The target was a cupin type-2 domain-containing protein from leotiomyceta.

Target sequence: MGPPPSTSTGVPPASTRGLSHPKRFITDHDSEGNAIFSTALPEEIPFQQIPNDAIFSLCYATNESPVLLNDNADINVYSNYLHNLPGVMIPGGTVLRMVDLPPGAISPMHRTVSLDYGVVLEGEIELILDKGATRLMKRGDMSVQRGTIHAWKNVSADGKWARMLYILQECKPLEISGQELGEDYGGLQVPKSQN

Starting minibinder sequence: GVEEVEAEMRMYRKMYRAYRKYYRDLLKDLREELAEARDAGDDEEAERTQATIERLEDHLATVIEQEERKFARLRAAKRAEEAAEQ

Binding was never measured; all structures and outcomes here were computed predictions.

Owing to the binder replacement Y12R, the modelled complex weakened relative to the starting design, which served as the first reference. Y12, on helix 1, had rested against target P51 and hydrogen-bonded to its backbone. The arginine mutant could not be placed reliably, so the loss of that fit was only a plausible cause.

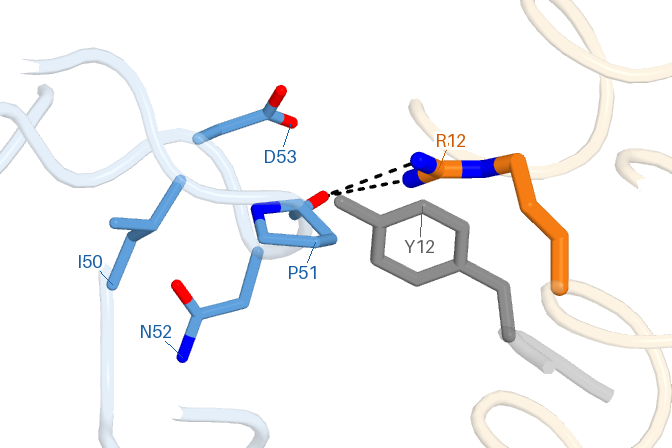
Y12R near target I50, P51, N52 and D53, with the old side chain gray, the new one orange and target residues blue. In every panel, a dashed line is a polar contact in that particular model; the text counts only contacts that most of the models share.

The takeaway for T62K was that predicted binding deteriorated. On helix 2, T62 had lain against target I106 and K153, hydrogen-bonding to the latter. No dependable pose emerged for the mutant, but a long, positive side chain may have crowded or repelled the target's lysine.

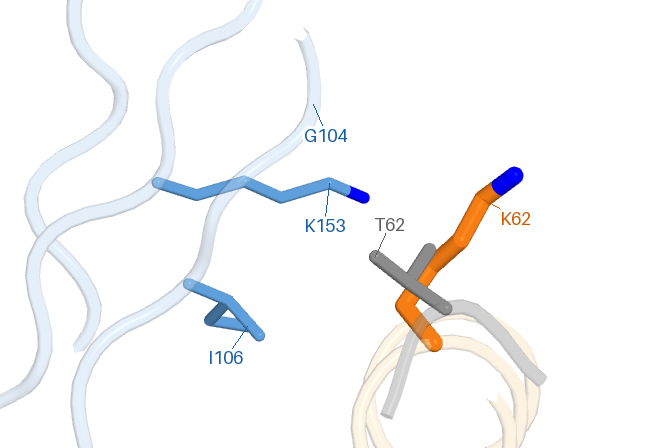
T62K near target G104, I106 and K153.

Mutant Y19L roughly matched the reference in predicted affinity. The helix 1 tyrosine had contacted target S107 and P108, whereas leucine reached only P108. The aromatic ring appeared dispensable, but the reference stayed unchanged.

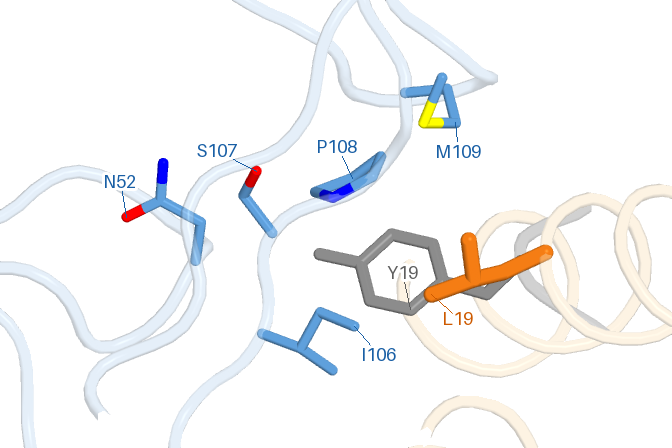
Y19L near target N52 and I106 to M109.

The computed effect of Y19Q was favorable for binding, and this mutant became the reference. Glutamine likewise kept only target P108, which binder M15 now also contacted. Since leucine had brought no gain, polarity or the adjustment at M15 probably mattered more than simply removing the ring.

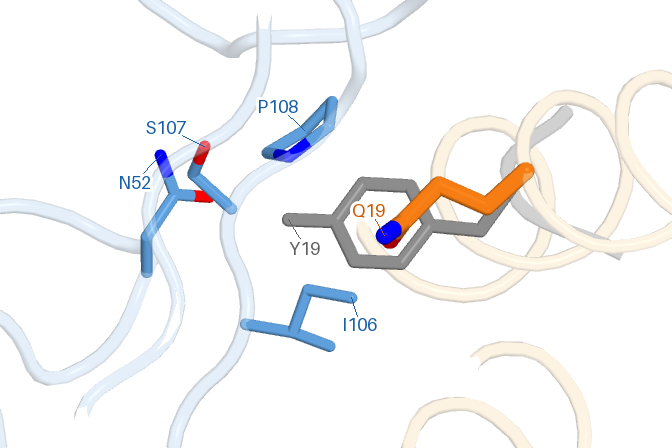
Y19Q near target N52, I106, S107 and P108.

T62G was predicted to leave the binder holding the target about as tightly. Glycine gave up threonine's contacts with target K153 and scarcely reached I106, while binder Y12 traded packing against target P51 for Q189. New contacts may have compensated: binder Q19 hydrogen-bonded to the target S107 backbone, and binder V63 met target I106. The reference kept T62.

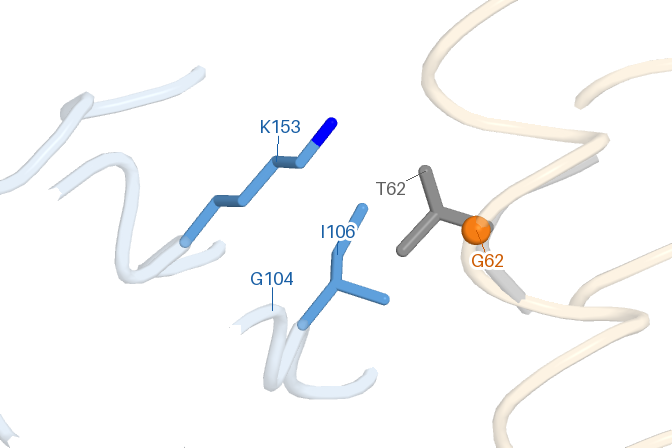
T62G near target G104, I106 and K153.

With Q19S installed, the design was modelled as an equivalent binder, and Q19 stayed. Serine only grazed target P108, against which glutamine had packed, suggesting that a polar residue here needed little bulk.

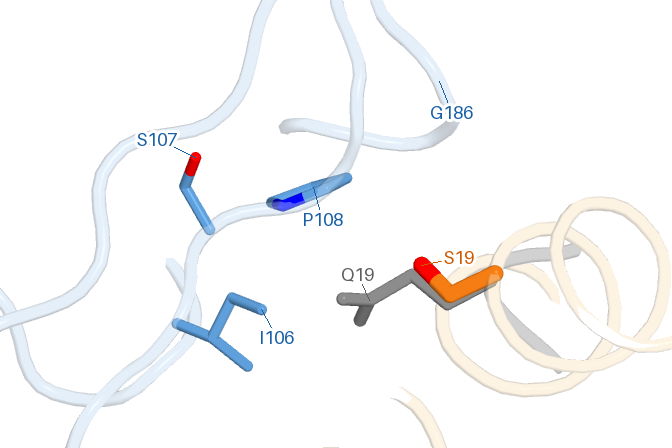
Q19S near target I106, S107, P108 and G186.

The replacement D58K weakened the predicted complex. D58, on helix 2, had formed a salt bridge with target K153, whereas lysine found no lasting partner. Exchanging an attractive pair for like charges was the probable cost.

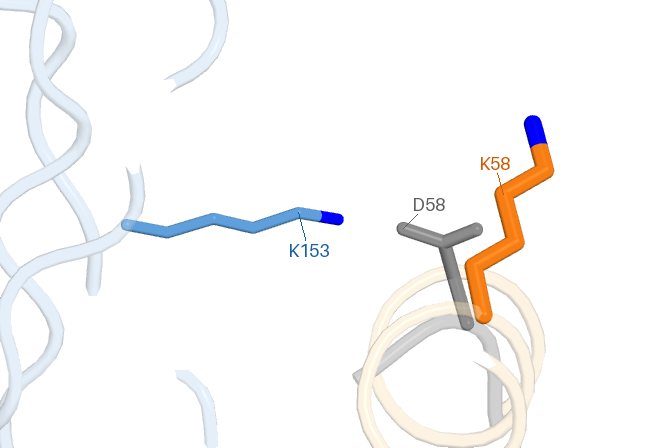
D58K near target K153.

For Q19I, the takeaway was a sharp deterioration in predicted binding. Glutamine had sat against target P108, but the mutant had no trustworthy pose to compare. Because leucine had been tolerated earlier, hydrophobicity alone seemed an insufficient explanation; isoleucine's branch next to the backbone may have fitted poorly.

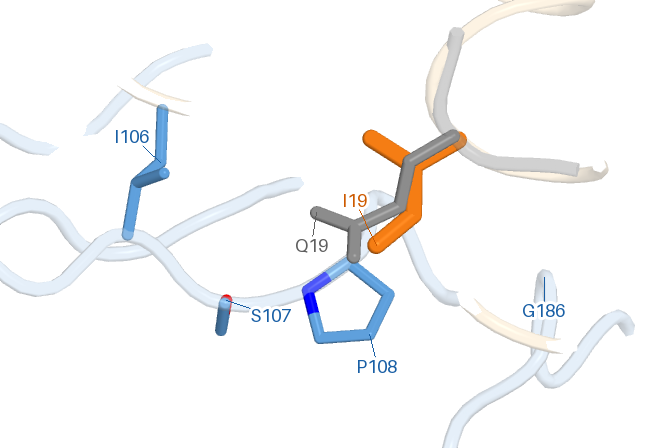
Q19I near target I106, S107, P108 and G186.

Mutant Q66M was about level with the reference in computed affinity and was not kept. The helix 2 glutamine had hydrogen-bonded to the backbone of target I106, while methionine lay against A105 and I106. Nonpolar packing apparently made up for the lost bond.

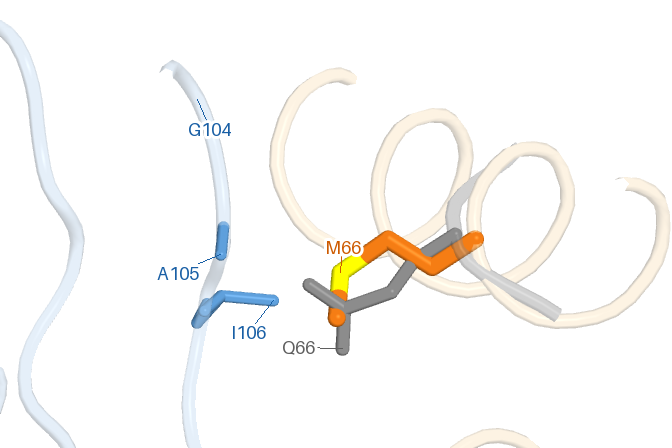
Q66M near target G104, A105 and I106.

The effect of R55P was strongly unfavorable for predicted binding. R55 had hydrogen-bonded to the backbone of target G132, and the mutant's placement was uncertain. Proline cannot donate that bond and also lacks the backbone hydrogen that a helix uses, so it may have distorted helix 2.

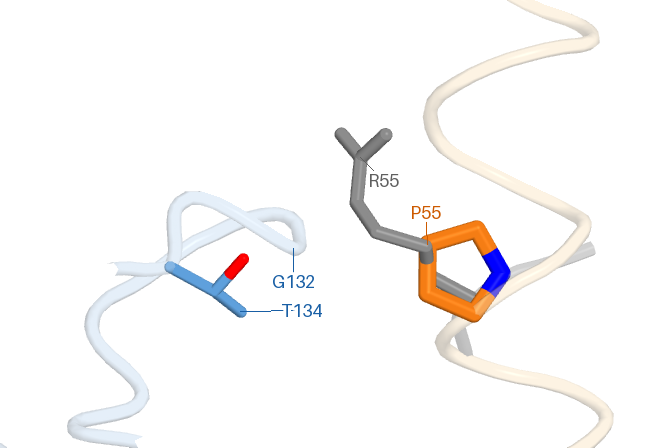
R55P, laid onto the earlier design's pose, near target G132 and T134.

A18V was predicted to leave the binder gripping the target more tightly, and it joined Y19Q in the reference. On helix 1, alanine had hardly reached target G186; valine settled against G186 and G187, where the lack of side chains allows close approach. Binder Q19 also gained packing with target M109 and hydrogen bonds to the backbones of M109 and G186, so part of the benefit may have come through this neighbor.

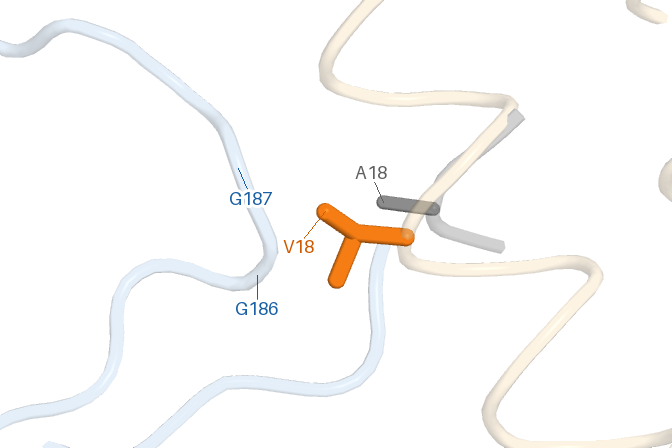
A18V near target G186 and G187.

With H59Q installed, the design was modelled as an inferior binder. Glutamine preserved this helix 2 position's packing against target I106 and I128 but lost histidine's hydrogen bond to target E126, the likeliest cause. Binder Q19 also stopped packing against target M109, and a new contact between binder M11 and target P51 evidently did not compensate.

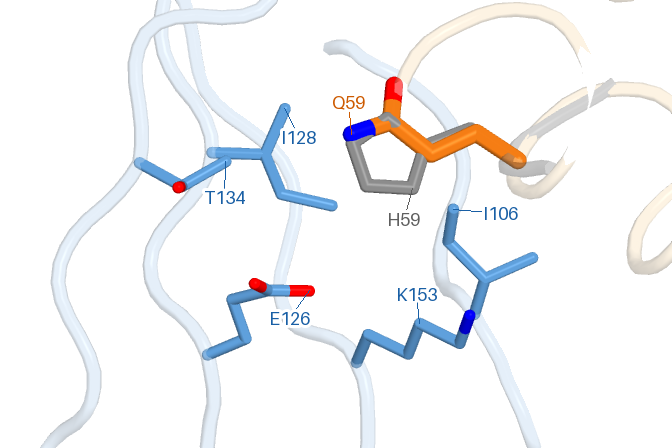
H59Q near target I106, E126, I128, T134 and K153.

Owing to T52D, the computed complex weakened greatly. Both residues at this helix 2 position only brushed target K131 and G132, so local contacts did not explain the drop. Elsewhere, binder R55 gained target T134, but binder M15 lost target L188, and binder Q19 lost its packing and hydrogen bond with target M109. The charge may have shifted how the binder sat.

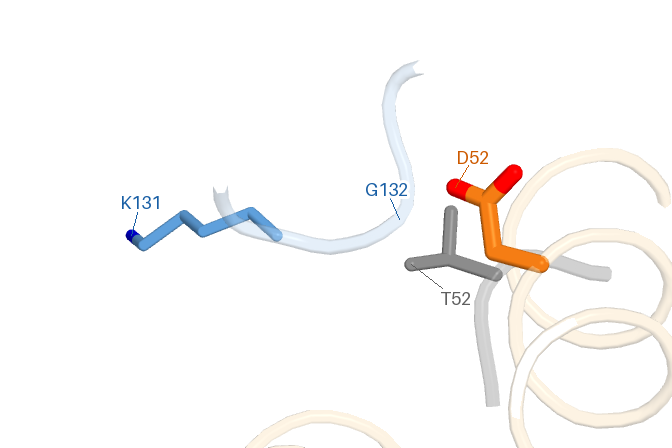
T52D near target K131 and G132.

The takeaway for V63S was that predicted binding held steady, leaving the reference as it was. The helix 2 valine had leaned on target I106, which serine scarcely touched. That contact seemed to contribute little, perhaps because binder H59 and T62 also covered this target residue.

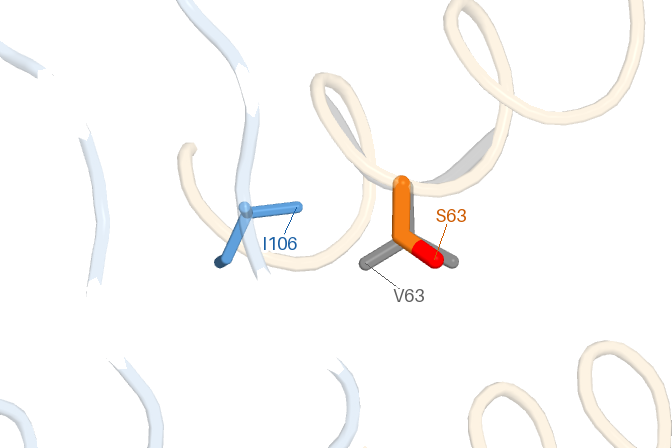
V63S near target I106.

Mutant L56S increased in predicted affinity and became the reference. On helix 2, leucine had pressed against target G132, whereas serine only skimmed it. Binder T52 now packed against that glycine, binder R55 hydrogen-bonded to target T134, and binder M11 met target P51, although binder Y16 lost a hydrogen bond to target N52. Removing bulk may have let the neighbors seat better.

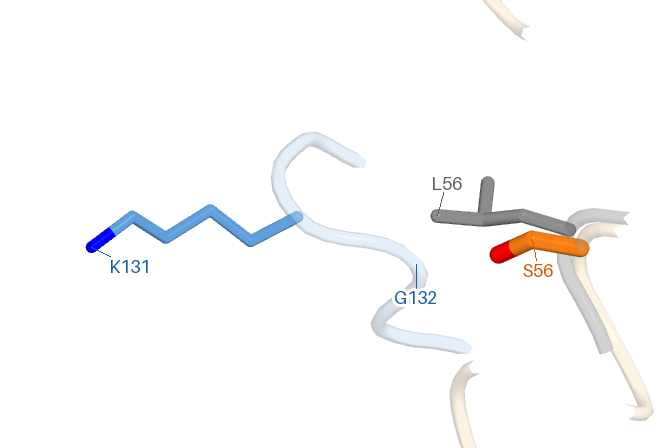
L56S near target K131 and G132.

The modelled effect of Y23V was unfavorable for binding. The helix 1 tyrosine had only lightly touched target I106, M109, I128 and A151, and valine made no persistent contact. Binder H59 gained target M109 but lost its bond to E126, while binder Y12 and V63 lost packing against target N52 and I106, respectively. The ring may have helped position other interface residues.

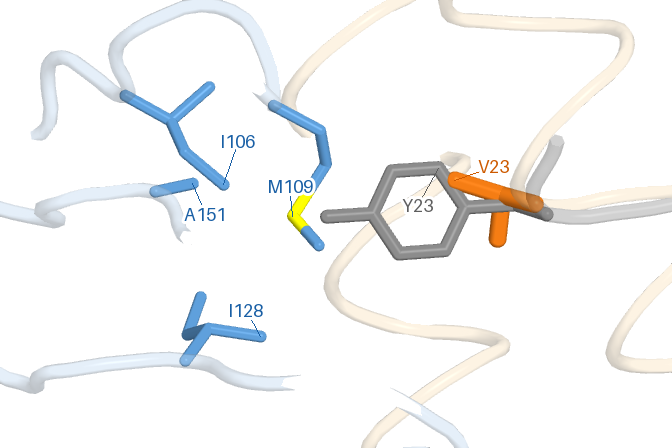
Y23V near target I106, M109, I128 and A151.

V63L was expected to leave binding about as tight and was not carried forward. Leucine contacted target I106 as valine had, though binder M11 slipped off target P51. Together with the serine mutant, this suggested a tolerant position.

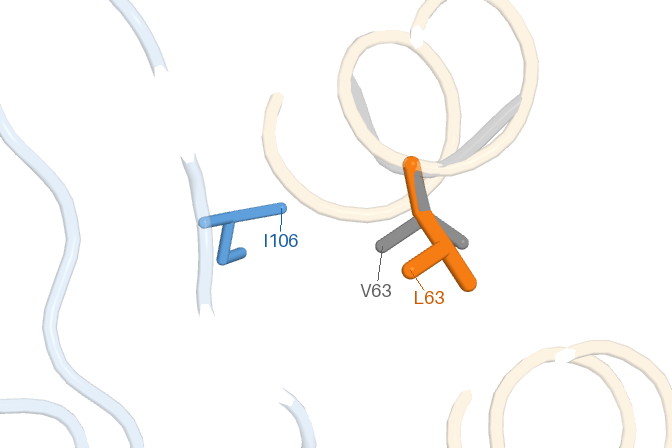
V63L near target I106.

With Y23M installed, the prediction was for an inferior binder. Methionine did not maintain tyrosine's light contacts with the target, and binder Y12 again lost packing against target N52. The bond from binder H59 to target E126 was not lost this time, so the missing tyrosine ring offered a better common explanation for both mutants.

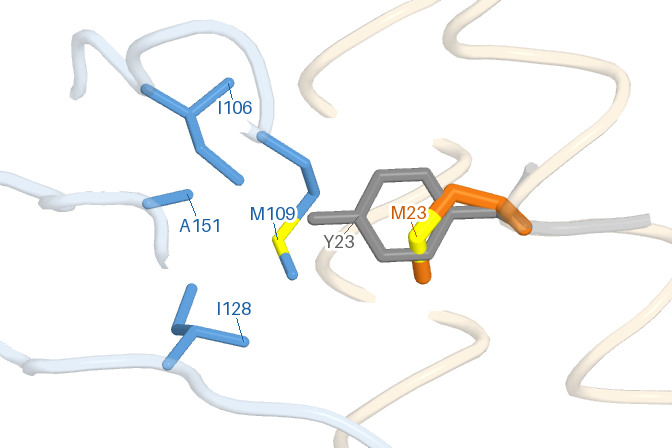
Y23M near target I106, M109, I128 and A151.

The best design overall was A18V/Y19Q/L56S, which had a confidently modelled interface and ranked far above the start in predicted binding.

Final sequence: GVEEVEAEMRMYRKMYRVQRKYYRDLLKDLREELAEARDAGDDEEAERTQATIERSEDHLATVIEQEERKFARLRAAKRAEEAAEQ

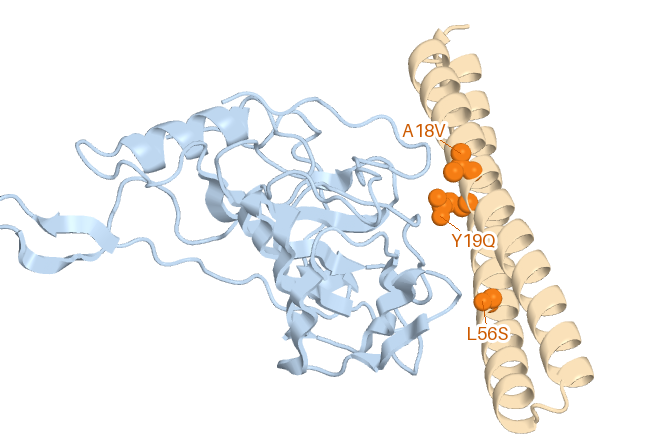
The whole final complex, with the target pale blue, the binder pale orange and the A18V/Y19Q/L56S side chains as orange spheres.

On binder helix 1, the predictions favored tyrosine at 12 against target P51 and N52, valine at 18 against target G186 and G187, and tyrosine at 23 as apparent support. Position 19 did best with a polar side chain: glutamine ultimately reached the target backbone at M109 and G186, although serine had matched it before V18 was present.

On binder helix 2, they favored arginine at 55 for target G132 and T134, an acidic residue at 58 for target K153, and histidine at 59 for target I106, E126 and I128. Beside target G132, they preferred small, uncharged side chains, threonine at 52 and serine at 56. Binder positions 62, 63 and 66 allowed more latitude despite touching the target.

The predictions argued against positive charge at binder positions 12, 58 and 62, isoleucine at 19, aspartate at 52, proline at 55, and giving up either Y23 or H59.